Edits to a minibinder against a thioredoxin family protein from Euryarchaeota

The starting design was a helical minibinder of 93 residues that lay against a thioredoxin family protein from Euryarchaeota, mainly through its second and fourth helices. The structures and outcomes described here were computed, and remain predictions that no measurement has verified.

Target sequence: MEVYHFHRTQQCYSCRTVGAYAEETVKTYFAPELESGRVVFGHINIEEPENKALVDQYEPTGSSLWIGVYDKDGFHKEENVNVWYKIGDKEAYLAYLKEVVDKRLAGDLS

Starting binder sequence: NNLSEKEIEEALALFEETKSVVMVIMTFGLSDKQFEQVKNLLVDKALEILSKKEVEEAIQDIKMEIEHQERKGILKILVRNLKKFLKEFERRR

Predicted starting complex, target first:
Amino acid sequence: MEVYHFHRTQQCYSCRTVGAYAEETVKTYFAPELESGRVVFGHINIEEPENKALVDQYEPTGSSLWIGVYDKDGFHKEENVNVWYKIGDKEAYLAYLKEVVDKRLAGDLS
Amino acid sequence: NNLSEKEIEEALALFEETKSVVMVIMTFGLSDKQFEQVKNLLVDKALEILSKKEVEEAIQDIKMEIEHQERKGILKILVRNLKKFLKEFERRR
């Protein structure tokens, strides 16, 4: 599964925060999965040509956090907008995103 | 409803630490009325602790934040209060 922070070259405070807390979540709670490649994380500048394939795949409209899951039915992508409401509470953000990633790793797309 | 004197002090301390009015609003979940209690105090603090260059950078960052959040359409209280902060900050800089 993939967790991507899409961003522009210039980032506002909230965009930097969403990406930083997402990175800390995956590195803190999913280090084995990052190492094995079961979880992939990245900050993706949507304005860089080398990222065209990911941008075409996810179709982000700007600064955003996305989760992608591959299963027997294909590729499933979702934008997580709830993280924006949590930028003022790091502990809540990390706990929330950890729960989402745990569910997706278990095959629960709800 | 209104922030206590202690909560106002905590908001100012958080601003000193982070230099971010966004973080102050979001951490405390400030309503429009609560932000009015601290807006001018935050502008005062910003002008006290930020260099002239840092003030201009903060203004540009707040403008980018407003534009971004307006495109998302999800943090309307934040956008309204950032606009009020920006107006006063630009007036006083």

On the binder, Ser20 and the helix 2 residues Val22 and Met23 gathered around target Tyr13, while Met26 and Thr27 reached target Tyr85, Ile87 and Gly88. Helix 4 ran along the target's Gln10 to Arg16 stretch, where binder Glu65 and Gln69 made hydrogen bonds, and continued toward target Ser63, Glu79 and Trp84. The next binder loop laid Ile74 and Leu75 on target Trp84 and Tyr85. Each round edited the best design so far, called the reference, and was compared with it.

Round 1 tested H68F in binder helix 4, where His68 lay against target Cys12, Ser63 and Trp84. Predicted binding was level with the reference, so the edit was not kept. Phe68 touched the same residues, suggesting that a flat ring served here with or without histidine's polar nitrogens.

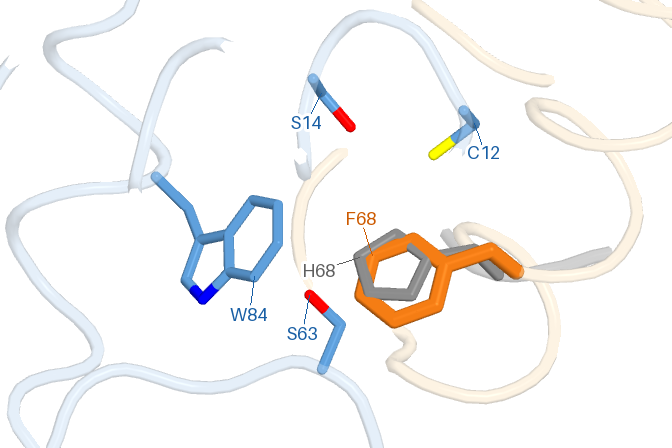
H68F is shown with target Cys12, Ser14, Ser63 and Trp84, with the old side chain gray, the new one orange and the target's residues blue. These views use one predicted model apiece and draw its polar contacts as dashes; a bond that most other predictions lack is treated as absent in the text.

Round 2 combined M23E/D61E. Binder Met23 had rested on target Tyr13, and binder Asp61, in helix 4, had formed a salt bridge with target Arg16. With both edits, the binder was predicted to fall far short of the reference. The glutamates kept those partners, and binder Met26 and Met64 gained target Tyr13 and Gln11, respectively. However, binder Ser20 left target Tyr13, binder His68 left target Ser63, and binder Ile74 lost its backbone hydrogen bond to target Tyr85. Either edit, or both, could have been responsible.

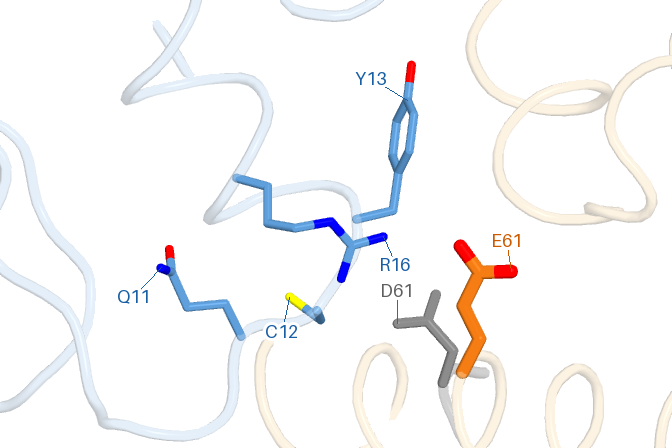
D61E is shown with target Gln11, Cys12, Tyr13 and Arg16.

Round 3 paired A13S/M23E. Binder Ala13, in helix 1, had no stable target contact, whereas binder Met23 touched target Tyr13. In the prediction, the pair seemed to hurt binding badly. Binder Ser13 made no lasting contact either, and Glu23 stayed on the target tyrosine, but binder Ser20 lost that ring and binder Leu75 lost target Trp84. Serine favors helices less than alanine does, so an indirect contribution was possible.

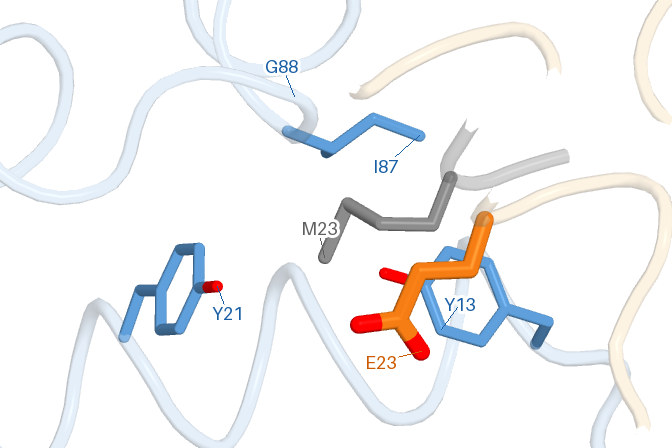
M23E is shown with target Tyr13, Tyr21, Ile87 and Gly88.

Round 4 made M23E alone, replacing the binder methionine on target Tyr13. With this edit, the target was expected to be held more weakly. Glu23 still met the ring, but binder Ser20 again let go of it. A carboxylate is costly to shield from water and probably suited this aromatic surface less than methionine did. The drop was smaller than in rounds 2 and 3, so the accompanying edits apparently added to it there.

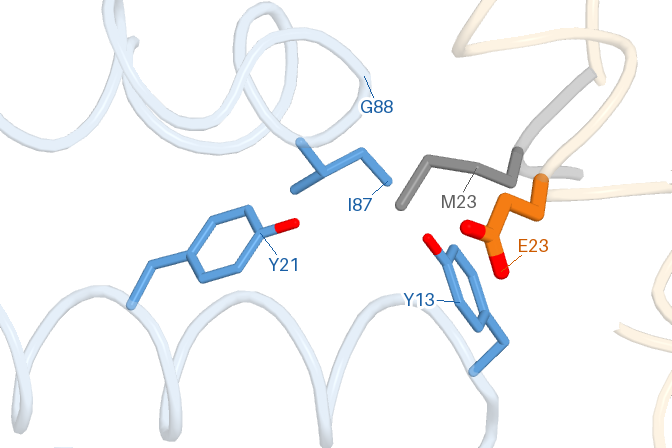
M23E is shown beside target Tyr13, Tyr21, Ile87 and Gly88.

Round 5 made D61E alone, lengthening the binder acid that paired with target Arg16. Computed binding stayed about where it was, and the starting design remained the reference. Glu61 preserved the salt bridge and added a hydrogen bond to the backbone of target Tyr13. The conserved charge probably mattered more than the extra reach.

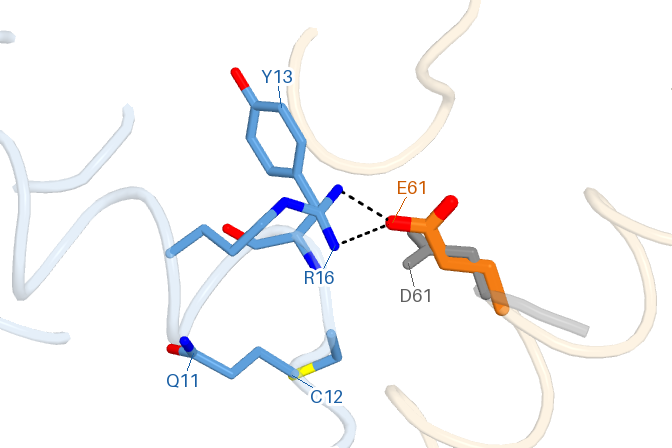
D61E is shown with target Gln11, Cys12, Tyr13 and Arg16.

Round 6 brought together D61E/H68F/F89L. Binder Asp61 had paired with target Arg16, binder His68 had touched target Cys12, Ser63 and Trp84, and binder Phe89, in helix 5, had no regular target partner. According to the prediction, the edits made the binder better at holding the target, and this design became the reference. Glu61 and Phe68 kept the old contacts and Leu89 gained none, so the contacts did not explain the gain. The first two edits had been neutral singly, but F89L was not tested alone and could not be separated from a joint effect.

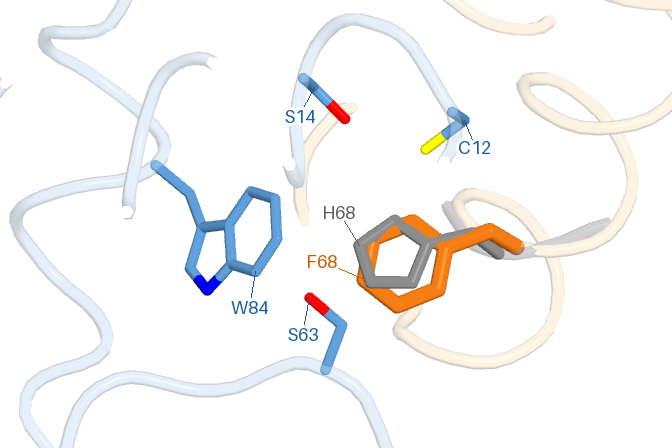
H68F is shown with target Cys12, Ser14, Ser63 and Trp84.

Round 7 tested V22M/K72P. Binder Val22 had lain on target Tyr13. Binder Lys72, in helix 4, had bonded to the backbone of target Ser63, formed a salt bridge with target Glu79 and leaned on target Trp84. Predicted binding was sharply down on the reference. Pro72 held none of these contacts, and the binder shifted, bringing Met22 onto target Ser14, Trp84 and Ile87. New packing arose elsewhere, but the binder lost its Arg16 salt bridge and backbone hydrogen bonds at target Tyr13 and Gly88. Proline removes the charge and disrupts helices, making it a plausible but unisolated cause.

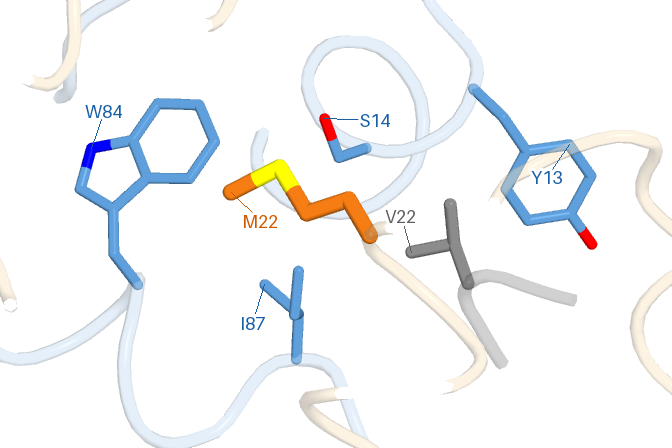
V22M is shown with target Tyr13, Ser14, Trp84 and Ile87.

Round 8 introduced M26Q/I74F. In the reference, binder Met26 touched target Ile87, while binder Ile74 rested on target Trp84 and made a backbone hydrogen bond to target Tyr85. With these edits included, the binder was predicted to underperform the reference by a wide margin. It could not be placed reliably, leaving the new contacts unknown. An amide beside the target's isoleucine, or a bulky ring beside its tryptophan, may have fitted poorly.

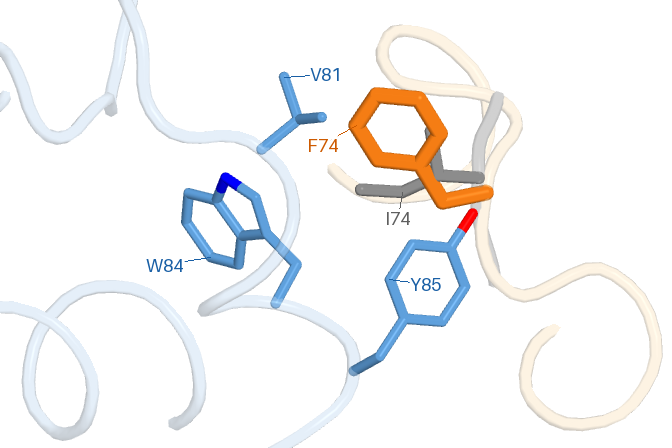
I74F is shown with target Val81, Trp84 and Tyr85.

Round 9 tried M23Y/M64Q. Binder Met23 had contacted target Tyr13, and binder Met64, in helix 4, had covered target Gln10 and Cys12. The modelled pair seemed to damage binding severely, and no dependable bound arrangement emerged. Both edits exchanged a flexible nonpolar side chain for a more polar one, which may have disturbed packing on both helices.

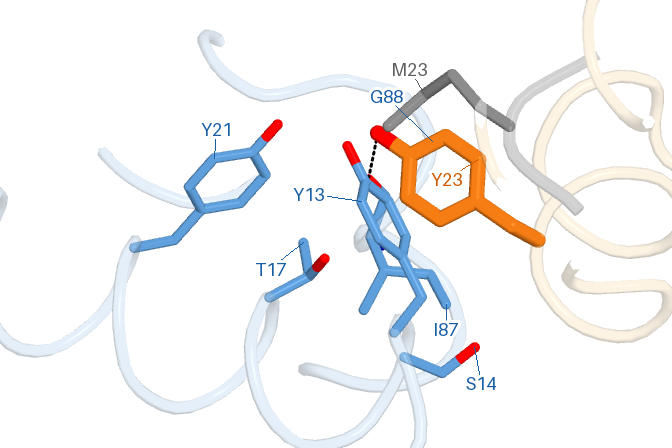
M23Y is shown with target Tyr13, Ser14, Thr17, Tyr21, Ile87 and Gly88.

Round 10 tested M23F/F68L/I74Y. On the binder, Met23 had met target Tyr13, Phe68 had met target Cys12, Ser63 and Trp84, and Ile74 had met target Trp84 and the Tyr85 backbone. Were these edits adopted, the target was expected to be held far more weakly. The binder's position was again uncertain. As in rounds 8 and 9, an aromatic ring occupied binder position 23 or 74, which hinted at crowding without establishing it.

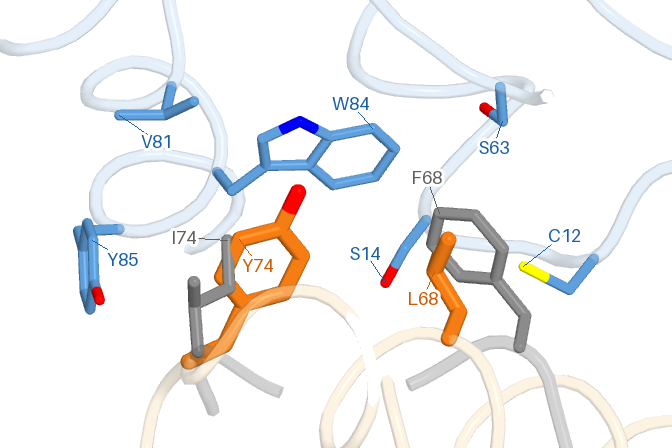
F68L and I74Y are shown with target Cys12, Ser14, Ser63, Val81, Trp84 and Tyr85.

Round 11 made S20N/G29K in the binder loops flanking helix 2. Ser20 had touched target Tyr13, and Gly29 had no consistent target contact. Computed binding went up, and both edits passed into the reference. Binder Asn20 remained on target Tyr13, while binder Lys29 only grazed target Tyr85. These small contact changes did not account for the gain or assign it to either edit.

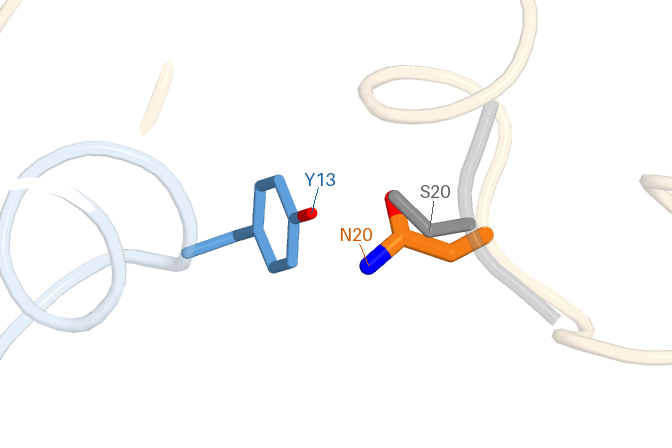
S20N is shown with target Tyr13.

Round 12 combined M23E/M26F/K53E. Binder Met23 and Met26 had lain on target Tyr13 and Ile87, respectively, and binder Lys53, in helix 4, had no stable partner on the target. The prediction made this binder much worse at holding the target. Glu23 stayed on target Tyr13, Phe26 spread across target Tyr13, Ile87 and Gly88, and Glu53 remained unengaged. Binder Phe68 gained target Ser14, but binder Asn20 and Leu75 lost target Tyr13 and Trp84, respectively. The loss at binder position 20 accompanied every M23E design, suggesting that this edit again contributed.

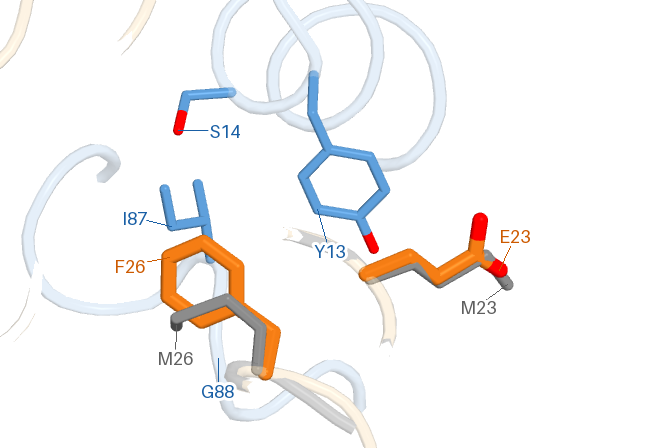
M26F and M23E are shown with target Tyr13, Ser14, Ile87 and Gly88, with the old binder laid onto the new pose.

Round 13 tested T27H in binder helix 2, where Thr27 by then only brushed target Gly88. Predicted binding was up on the reference, and the edit was carried forward. His27 lay against Gly88 and hydrogen-bonded to its backbone, while binder Met23 gained target Gly88 and binder Met26 regained target Tyr85. Glycine leaves its backbone exposed, and a longer, polar side chain probably reached it more readily, helping to seat the helix.

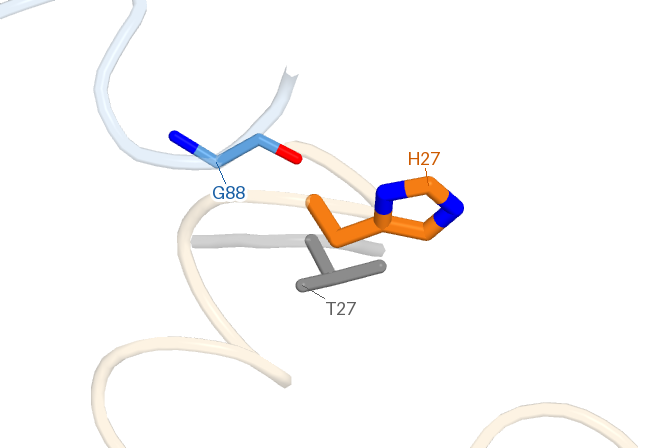
T27H is shown with target Gly88.

Round 14 paired F68W/I74V. Binder Phe68 had contacted target Cys12, Ser63 and Trp84, and binder Ile74 had lain on that same tryptophan while bonding to the target Tyr85 backbone. With this pair, the binder was expected to underperform the reference. Neither new residue touched target Trp84, although binder Val74 kept the backbone bond and packed against target Tyr85, and binder Met64 gained target Gln11. Reduced cover of the target tryptophan was a likely cause.

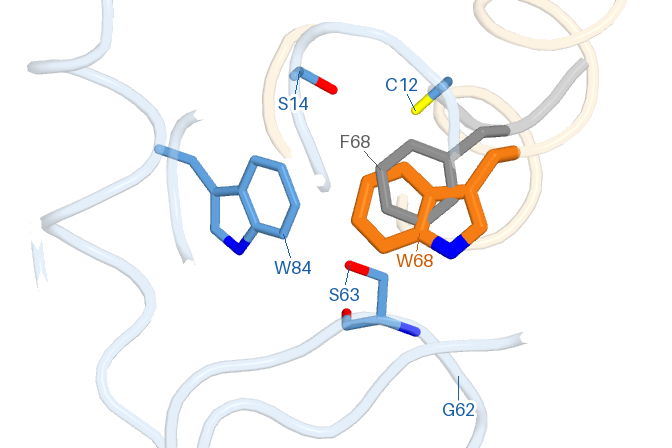
F68W is shown with target Cys12, Ser14, Gly62, Ser63 and Trp84.

Round 15 made E61V. Binder Glu61 had supplied the salt bridge to target Arg16 and a hydrogen bond to the target Tyr13 backbone. In the model, the edit seemed to hurt binding greatly. Val61 packed against target Cys12 and Tyr13 but could form neither polar interaction, and binder Lys72 lost its bond to the target Ser63 backbone. Nonpolar contact apparently could not replace an acid here.

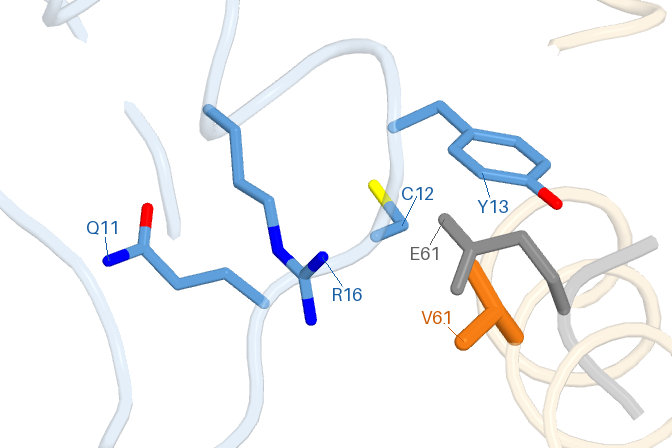
E61V is shown with target Gln11, Cys12, Tyr13 and Arg16.

Round 16 tested H27N/E61L. Binder His27 had packed and bonded at target Gly88, and binder Glu61 had engaged target Arg16 and the Tyr13 backbone. With these edits, the predicted hold on the target was far weaker. Asn27 retained both interactions with Gly88, whereas Leu61 merely rested on Tyr13. Binder Met64 gained target Gln11, and binder Leu75 lost target Trp84. Given round 15, the missing acid was the likelier cause.

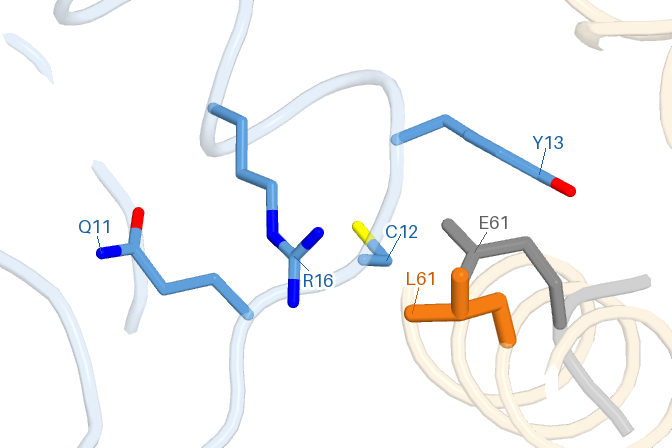
E61L is shown with target Gln11, Cys12, Tyr13 and Arg16.

Round 17 combined M23Q/H27T/E61D. On the binder, Met23 had touched target Tyr13 and Gly88, His27 had bonded to target Gly88, and Glu61 had held target Arg16 and the Tyr13 backbone. Computed binding went down steeply. Gln23 kept only Tyr13, Thr27 scarcely reached Gly88, and Asp61 had no lasting contact, although it had bridged to Arg16 in the starting design. Binder Met26 also left target Tyr85, and binder Glu65 stopped packing on target Ser14. Several weakened contacts probably added up.

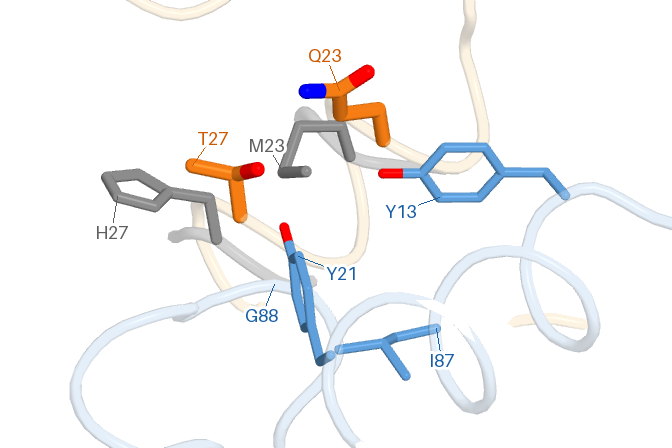
M23Q and H27T are shown with target Tyr13, Tyr21, Ile87 and Gly88.

The best design overall was that of round 13, carrying S20N/T27H/G29K/D61E/H68F/F89L. Its interface was modelled with confidence, and it was predicted to bind far better than the starting design.

Final binder sequence: NNLSEKEIEEALALFEETKNVVMVIMHFKLSDKQFEQVKNLLVDKALEILSKKEVEEAIQEIKMEIEFQERKGILKILVRNLKKFLKELERRR

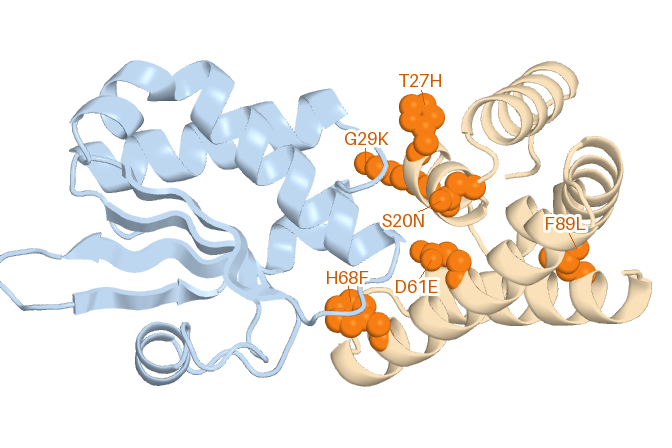
The whole final complex is shown with the target pale blue, the binder pale orange and the side chains that differ from the start as orange spheres.

For this target, the predictions favored a binder with methionine at position 23 against target Tyr13, histidine at 27 against the target Gly88 backbone, and an acid at 61, glutamate in the best design, facing target Arg16. Around target Trp84 and Ile87, they favored a medium-sized ring at binder position 68, nonpolar Met26 and Ile74, and a positive Lys72 reaching target Glu79, although replacements that lowered predicted binding here always came with other edits. Binder Glu65, Gln69 and Leu75 also supported the interface but were never varied. The clearest things to avoid were glutamate at binder position 23 and a nonpolar residue at 61. On combined edits only, the predictions also disfavored aromatic rings at 23 or 74, tryptophan at 68 and proline at 72.